# Mutational analysis of a minibinder against a *Rhynchospora* DC-UbP/UBTD2 domain protein

The minibinder covered a largely helical surface of the DC-UbP/UBTD2 N-terminal domain-containing protein from *Rhynchospora*. Charged side chains lay at one end of this surface, while alanines, serines and larger aliphatic residues made up much of the rest.

Target sequence, possibly a single domain of the protein: MGCAGSTPSGAEETPKKLRKPKPWKHTEAITVEQLRQMRDEFWDTSPHYGGRKEIWDALKAATEADLSLAQAIIDSAGIIVSNPDLSLCYDALGNKYELPKFVLSEPTNLIRDS

Starting binder sequence: NHHHHEEEEEIREYIRFLIRLLPNLIKYAAENIDDPEERMRMIMRAIEALLQMLIEFLRRKAQQQ

Structure prediction before any mutation:
Amino acid sequence: MGCAGSTPSGAEETPKKLRKPKPWKHTEAITVEQLRQMRDEFWDTSPHYGGRKEIWDALKAATEADLSLAQAIIDSAGIIVSNPDLSLCYDALGNKYELPKFVLSEPTNLIRDS
Amino acid sequence: NHHHHEEEEEIREYIRFLIRLLPNLIKYAAENIDDPEERMRMIMRAIEALLQMLIEFLRRKAQQQ
């Protein structure tokens, strides 16, 4: 005879829950300053090719925040997340926002003595 | 000049976005964080992030003039 216990169902999490990006290694080690310059160039140029400036800025704020604040920003801004690491998102108008690894996280071979 | 009208509308849309974002963040914190101190810390960090967005946006617009 098995146990007769039943457990109430738990709430299912939505597919929008963010997670940390997987670790990645750049093809060559780069310095903190080089990474900063790559990121600045990305954020400065991407809005010229599409999307809305306020959504780009909200995404930047999310990538710079810890996970809990990032989740709050994304949900509050109405950003539609296709990839939980924020690499692919949309706004309510259907504009696409693709974020490369180097804005999402630091590479494992980052040189910190810049 | 009618071209200035488009820029003014862009500025208004950006500011309206930020104004709507803050109460949504407060609602998010109230609905998802039970600990009052953790909730307040989230709200304070969110406000800091929004202020940085606004300051940088206004700085860029001032330099375009």

The 65-residue binder engaged the target with two helices. From the first, Tyr14 and Phe17 reached the region around target Glu54, while Leu21, Asn24, Leu25 and Tyr28 lay along target residues Gln71 to Ala77. From the second, Met42 and Arg45 faced target residues Asp66 to Leu69, and Met53 and Arg60 met target Asp57.

All structures and effects on binding were computed, and none was tested experimentally. Each mutant was built from, and compared with, the best design so far.

## 1. Glu7Ile + Phe17Trp

Predicted binding strength for Glu7Ile + Phe17Trp was higher than for the starting design, and both mutations were kept. Binder Phe17 had rested against target Glu54, Ile55, Ala58 and Ala77, whereas the larger tryptophan retained only Glu54 and Ala58. Binder position 7 made no lasting contact in either form. The contacts did not explain the gain, and neither mutation could be credited alone.

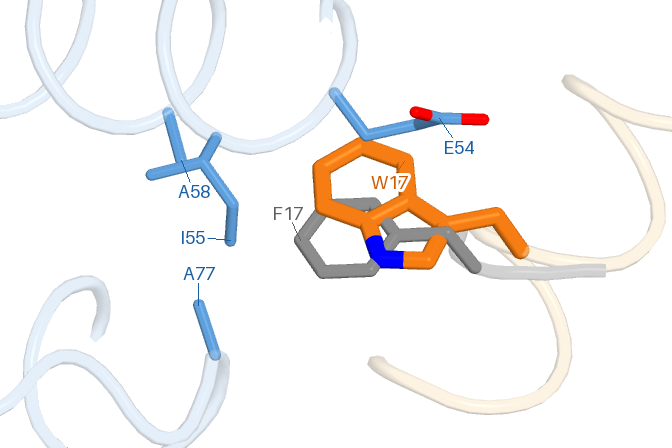
Phe17Trp beside target Glu54, Ile55, Ala58 and Ala77, with the old side chain in gray, the new one in orange and target residues in blue. In every panel, a dashed line is a polar contact in that particular model; some don't hold up in repeat predictions, and the text doesn't count them.

## 2. Arg45Leu + Lys61Arg

When Arg45Leu + Lys61Arg was examined, modelled binding was diminished, and the pair was discarded. Binder Leu45 only grazed target Leu69, where arginine had formed a salt bridge with target Asp66. The new Arg61 brought positive charge near target Lys53, and binder Glu56 lost its bridge to target Lys60. Together, these electrostatic changes may have caused the decline.

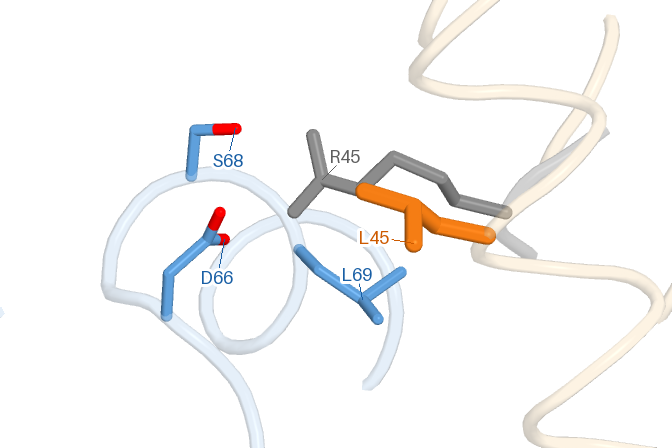
Arg45Leu beside target Asp66, Ser68 and Leu69.

## 3. Tyr14Phe + Phe57Ile

Tyr14Phe + Phe57Ile was predicted to weaken binding greatly and was rejected. The mutant could not be placed reliably on the target, so its contacts were unknown. Phenylalanine lacks the hydroxyl with which binder Tyr14 could hydrogen-bond to target Asp57, and Ile57 removed a binder ring that had lain against target Lys53. Either loss may have contributed.

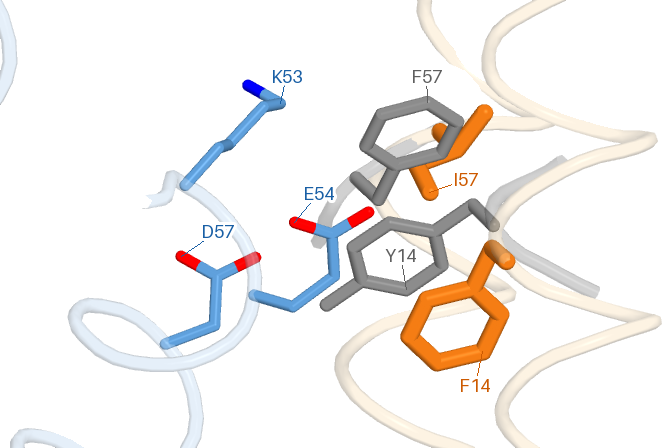
Tyr14Phe + Phe57Ile laid onto the earlier design's pose, with target Lys53, Glu54 and Asp57.

## 4. Arg45Lys + Ala46Leu

Computed binding strength for Arg45Lys + Ala46Leu was about level with the best design so far, which was retained. Binder Leu46 reached target Leu69, Ala72 and Ile73, whereas alanine had only brushed Leu69. However, binder Lys45 made no bridge to target Asp66, and the backbone hydrogen bonds from binder Asn24 and Leu25 to target Ser76 disappeared. Added nonpolar packing may have offset these polar losses.

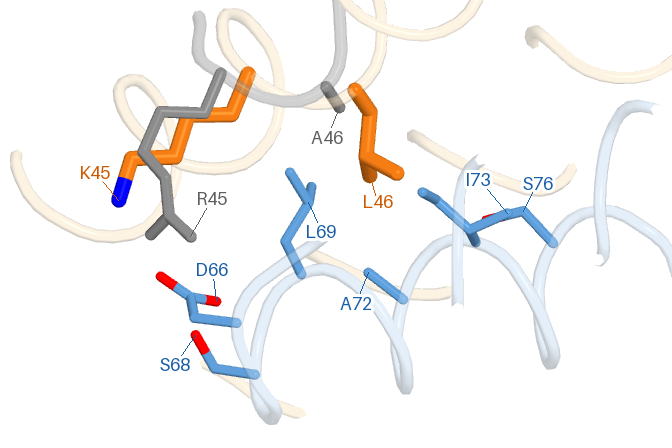
Arg45Lys + Ala46Leu beside target Asp66, Leu69, Ala72, Ile73 and Ser76.

## 5. Tyr14Arg + Leu25Asn

With Tyr14Arg + Leu25Asn, predicted binding was sharply diminished, and neither mutation was kept. No dependable bound arrangement emerged. The binder had given up its aromatic ring beside target Glu54 and Asp57, and a polar amide had replaced the leucine against target Ala72 and Ser76. Both changes plausibly spoiled the fit.

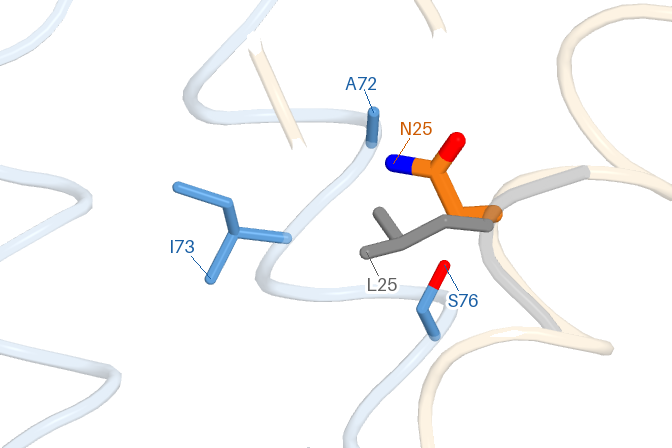
Leu25Asn superimposed on the earlier design's pose, with target Ala72, Ile73 and Ser76.

## 6. Tyr28Ser + Arg45Trp

Tyr28Ser + Arg45Trp was predicted to weaken binding severely and was set aside. Binder Tyr28 had covered target Gln71, Ala72 and Asp75, but the small serine reached only Ala72. Binder Trp45 traded the salt bridge for glancing contact with target Asp66 and Leu69, and the binder backbone lost its hydrogen bonds to target Ser76. Reduced coverage of the target helix probably contributed.

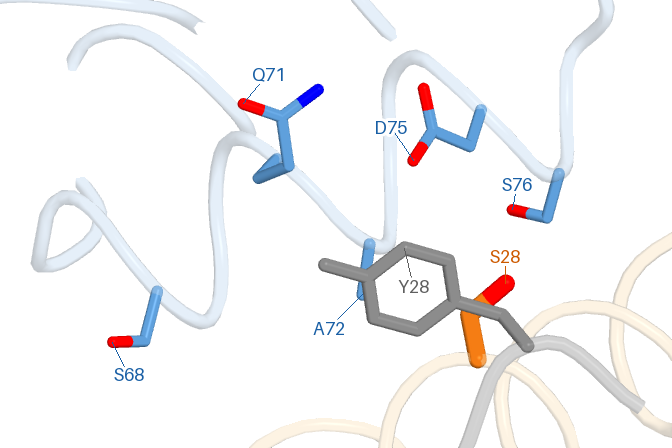
Tyr28Ser beside target Gln71, Ala72, Asp75 and Ser76.

## 7. Leu25Ile + Met42Leu

Modelled binding strength for Leu25Ile + Met42Leu exceeded that of the best design so far, and both mutations were carried forward. Binder Ile25 kept the backbone hydrogen bond to target Ser76 but lost leucine's packing against Ala72 and Ser76. Binder Leu42 covered target Ser68 and Leu69, as methionine had, and binder Arg60 replaced Phe57 against target Lys53. The less flexible leucine may have been easier to immobilize, although the contacts gave no clear explanation.

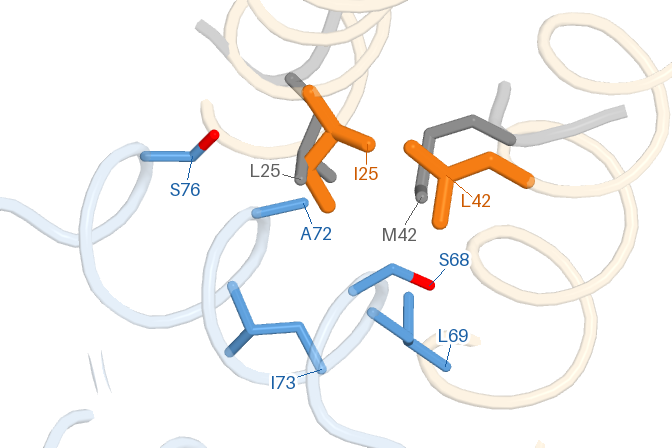
Leu25Ile + Met42Leu beside target Ser68, Leu69, Ala72, Ile73 and Ser76.

## 8. Asn1Ser + Ile43Val

On examination of Asn1Ser + Ile43Val, computed binding was essentially unaffected, and the pair was not adopted. Neither the binder's N-terminal residue nor position 43 in its second helix engaged the target persistently, before or after mutation.

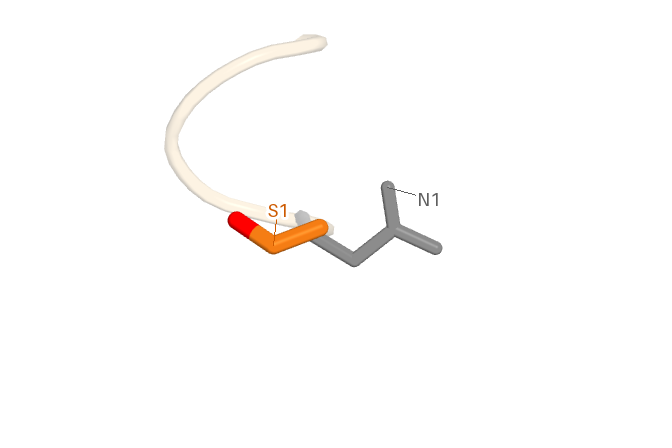
Asn1Ser, with no target residue near enough to be drawn.

## 9. Trp17Phe + Leu21Phe

Trp17Phe + Leu21Phe was predicted to weaken binding and was dropped. Binder Phe17 kept target Glu54 but exchanged Ala58 for Ala77, while binder Phe21 added target Ile73 to the existing Ser76 and Ala77 contacts. Broader contact thus brought no net benefit. The result agreed with a preference for tryptophan suggested by the first mutant, although position 17 was never changed alone.

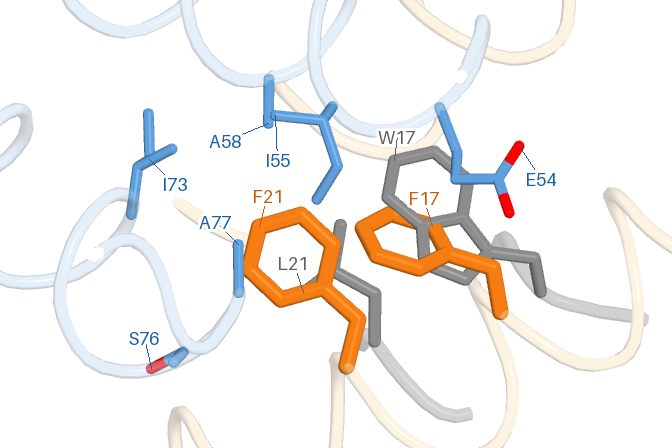
Trp17Phe + Leu21Phe beside target Glu54, Ala58, Ile73, Ser76 and Ala77.

## 10. His2Asn + Ala49Val

Expected binding strength for His2Asn + Ala49Val roughly matched the best design so far, which stayed in place. Binder position 2 remained outside the interface. Binder Val49 skimmed target Ala61 and Ile73 as well as Leu69, which alanine had already approached, but these contacts were perhaps too light to matter.

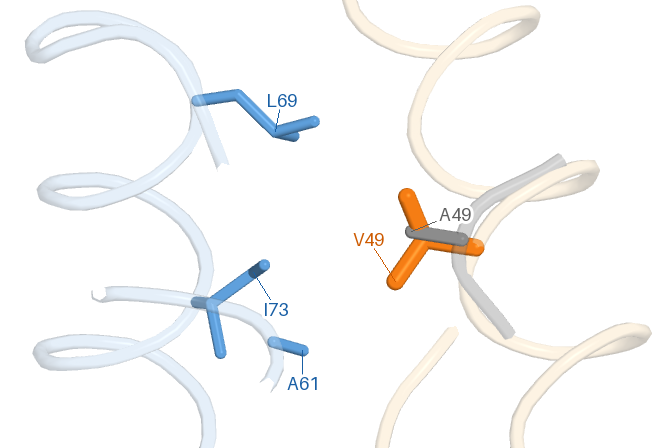
Ala49Val beside target Ala61, Leu69 and Ile73.

## 11. Tyr14Lys + Arg60Met

With Tyr14Lys + Arg60Met, modelled binding was greatly diminished, and the mutant was rejected. Binder Lys14 formed a salt bridge with target Asp57 but lost tyrosine's packing against Glu54 and Asp57. Binder Met60 gave up arginine's bridge to that aspartate and only grazed target Asp44. New charge pairs, including binder Arg20 with target Glu54, apparently could not replace what was removed.

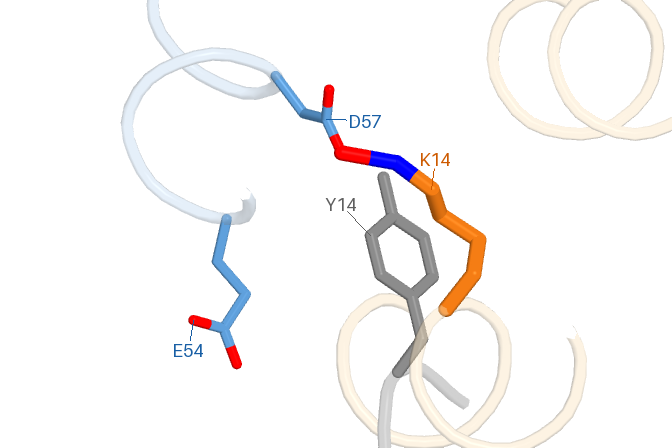
Tyr14Lys beside target Glu54 and Asp57.

## 12. Leu42Tyr + Arg60Tyr

Leu42Tyr + Arg60Tyr was predicted to weaken binding by a wide margin and was not kept. Binder Tyr42 stayed against target Ser68 and Leu69 and gained a hydrogen bond to the Ser68 backbone. Binder Tyr60 remained on target Lys53 but lost the bridge to Asp57. Binder Asn24 and Ile25 also lost their hydrogen bonds with target Ser76, suggesting that the new rings disturbed the seating of the first helix.

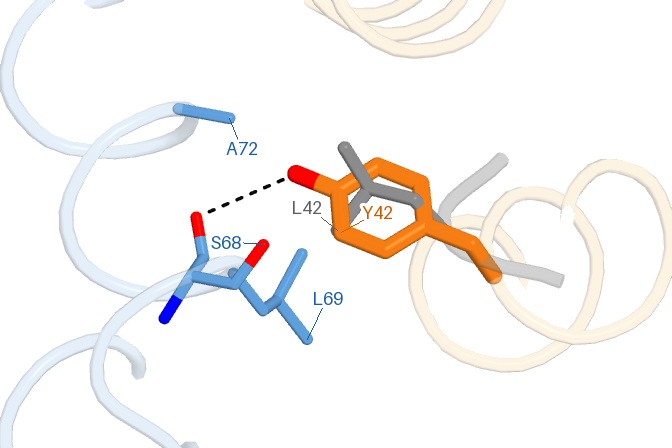
Leu42Tyr beside target Ser68, Leu69 and Ala72.

## 13. Arg45Lys + Met53Gly

Predicted binding strength for Arg45Lys + Met53Gly fell below the best design so far, and both mutations were discarded. Binder Lys45 preserved the bridge to target Asp66 and hydrogen-bonded to Ser68. Glycine, however, removed methionine's contacts with target Asp57, Ala58 and Ala61, and binder Tyr14 lost its hydrogen bond to Asp57. The vacated space and glycine's low helix propensity were plausible causes.

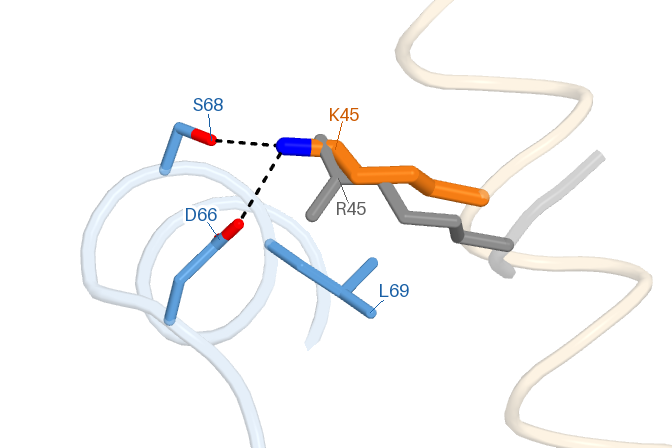
Arg45Lys beside target Asp66, Ser68 and Leu69.

## 14. Pro23Glu + Ala49Val

When Pro23Glu + Ala49Val was examined, computed binding was enhanced, and both mutations were carried forward. Binder Val49 again brushed target Ala61, Leu69 and Ile73, while binder position 23 had no sustained contact in either form. Because Ala49Val had brought no gain alongside His2Asn, Pro23Glu was the likelier contributor, though it was not isolated. Replacing proline restores a backbone hydrogen-bond donor and may have steadied the first helix.

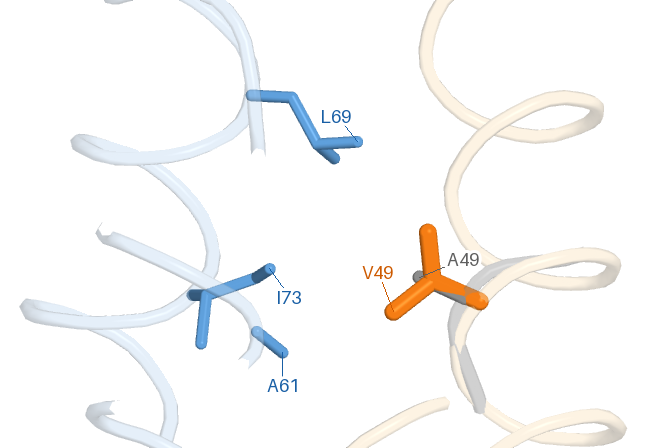
Ala49Val with target Ala61, Leu69 and Ile73.

## 15. Leu21Gln + Leu42Tyr

Leu21Gln + Leu42Tyr was predicted to weaken binding severely and was rejected. Its placement on the target was too uncertain to assign contacts. Polar glutamine may have suited target Ser76 and Ala77 less well than binder Leu21 had, and tyrosine may have been too bulky beside target Leu69.

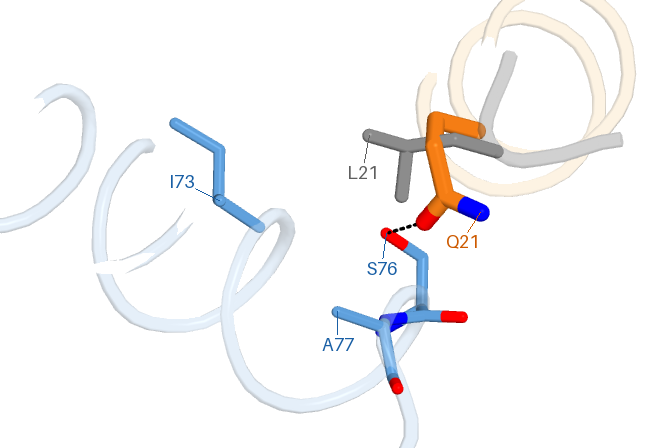
Leu21Gln laid onto the earlier design's pose, with target Ile73, Ser76 and Ala77.

## 16. Leu42Phe + Met53Phe

Modelled binding strength for Leu42Phe + Met53Phe was far lower than for the best design so far, and the pair was dropped. Binder Phe42 spread from target Leu69 onto Ser68 and Ala72, and binder Phe53 added target Ala58 to Asp57 and Ala61. Binder Arg60 lost its bridge to target Asp57. The contacts did not explain so large a decline, although rigid rings may have fitted less well than aliphatic chains.

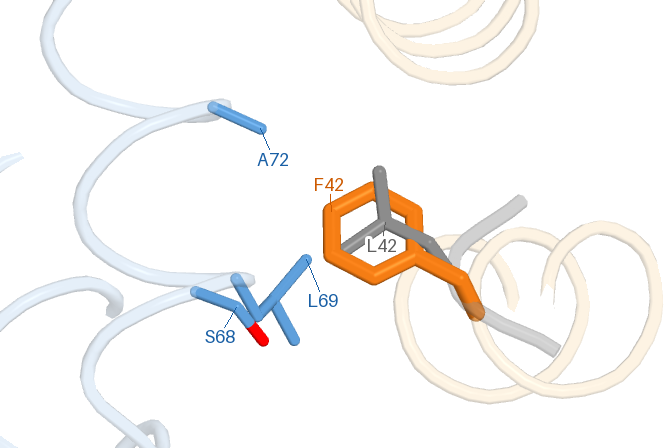
Leu42Phe beside target Ser68, Leu69 and Ala72.

## 17. Ile25Leu + Arg59Lys

With Ile25Leu + Arg59Lys, predicted binding was practically unaffected, and neither mutation was adopted. Binder Leu25 kept the contact with target Ala72 and the backbone hydrogen bond to Ser76, and also leaned against that serine. Binder position 59 stayed clear of the interface. Either isomer therefore seemed acceptable at position 25.

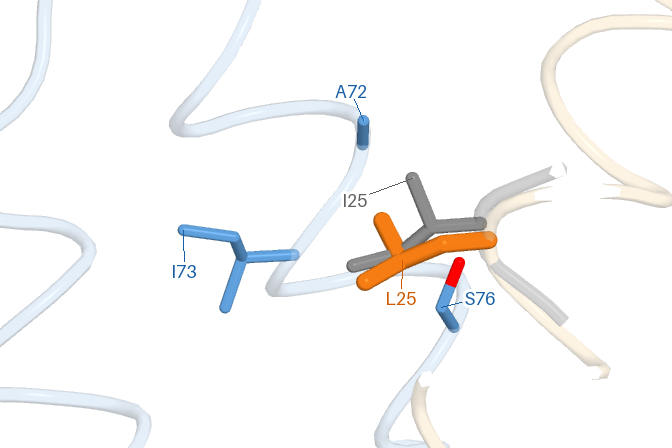
Ile25Leu beside target Ala72, Ile73 and Ser76.

## 18. Tyr14Ala + Arg45Val

Tyr14Ala + Arg45Val was predicted to weaken binding greatly and was discarded. Binder Ala14 lost tyrosine's contacts with target Glu54 and Asp57, and binder Trp17 withdrew from target Ala58. Binder Arg45 by now only grazed target Leu69, as did valine, so removal of the tyrosine was the more probable cause.

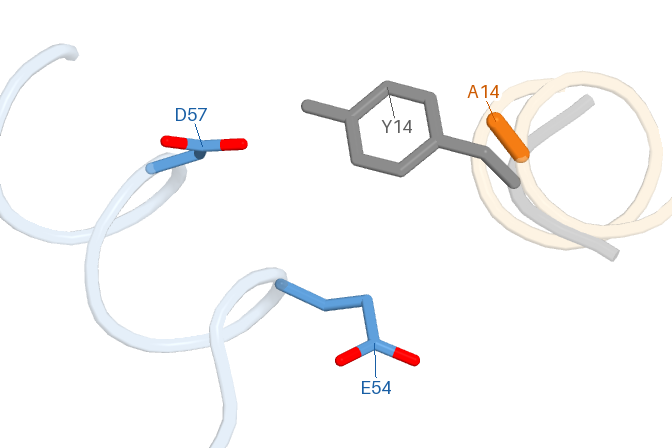
Tyr14Ala beside target Glu54 and Asp57.

## 19. Ile25Met + Glu56Ile

Computed binding strength for Ile25Met + Glu56Ile was about equal to the best design so far, which was retained. Binder Met25 extended from target Ala72 onto Ile73 and Ser76 and preserved the backbone hydrogen bond. Binder Ile56 lost glutamate's marginal contact with target Lys60, and binder Arg60 lost its bridge to target Asp57. These changes were either minor or mutually offsetting.

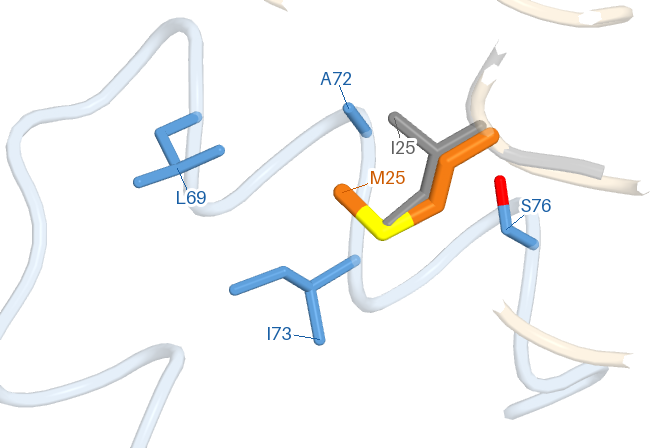
Ile25Met beside target Leu69, Ala72, Ile73 and Ser76.

## The final design and the target's preferences

The best design overall was mutant 14, which carried Glu7Ile + Phe17Trp + Pro23Glu + Leu25Ile + Met42Leu + Ala49Val. It was predicted to bind far better than the starting design, and its interface was modelled with confidence.

Final binder sequence: NHHHHEIEEEIREYIRWLIRLLENIIKYAAENIDDPEERMRLIMRAIEVLLQMLIEFLRRKAQQQ

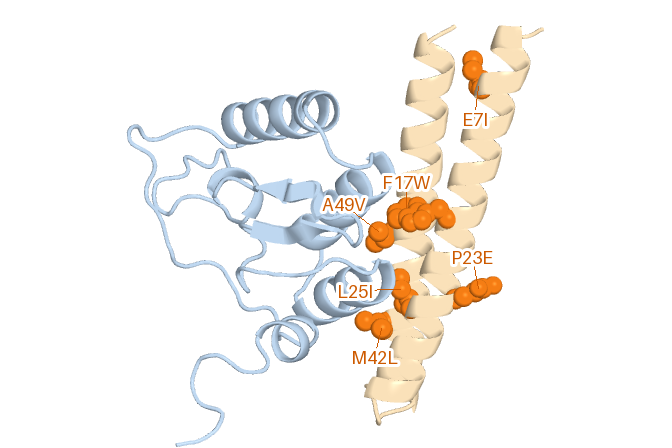
The final complex, with the target in pale blue, the binder in pale orange and the side chains that differ from the start as orange spheres.

On the binder's first helix, the predictions favored Tyr14, which both covered target Glu54 and Asp57 and hydrogen-bonded to the latter. Every mutant lacking it fared far worse, although each carried a second mutation. They also favored Trp17 over target Glu54 and Ala58, Leu21 against target Ser76 and Ala77, and Tyr28 across target Gln71, Ala72 and Asp75. Binder position 25 accepted isoleucine, leucine or methionine and, with the unmutated Asn24, supplied hydrogen bonds to target Ser76.

On the second helix, the predictions favored medium-sized nonpolar side chains, with Leu42 on target Leu69 and Met53 on target Asp57 and Ala61. Binder Arg60 paired with target Asp57, although one mutant lost that bridge without net cost. The changes to avoid, all inferred from paired mutations, were aromatic rings at binder positions 21, 42 and 53, polar amides at 21 and 25, very small residues at 28 and 53, and replacement of Tyr14 or Arg60. Overall, the predictions favored a proline-free first helix bearing well-placed aromatic rings, flanked by aliphatic side chains of moderate size.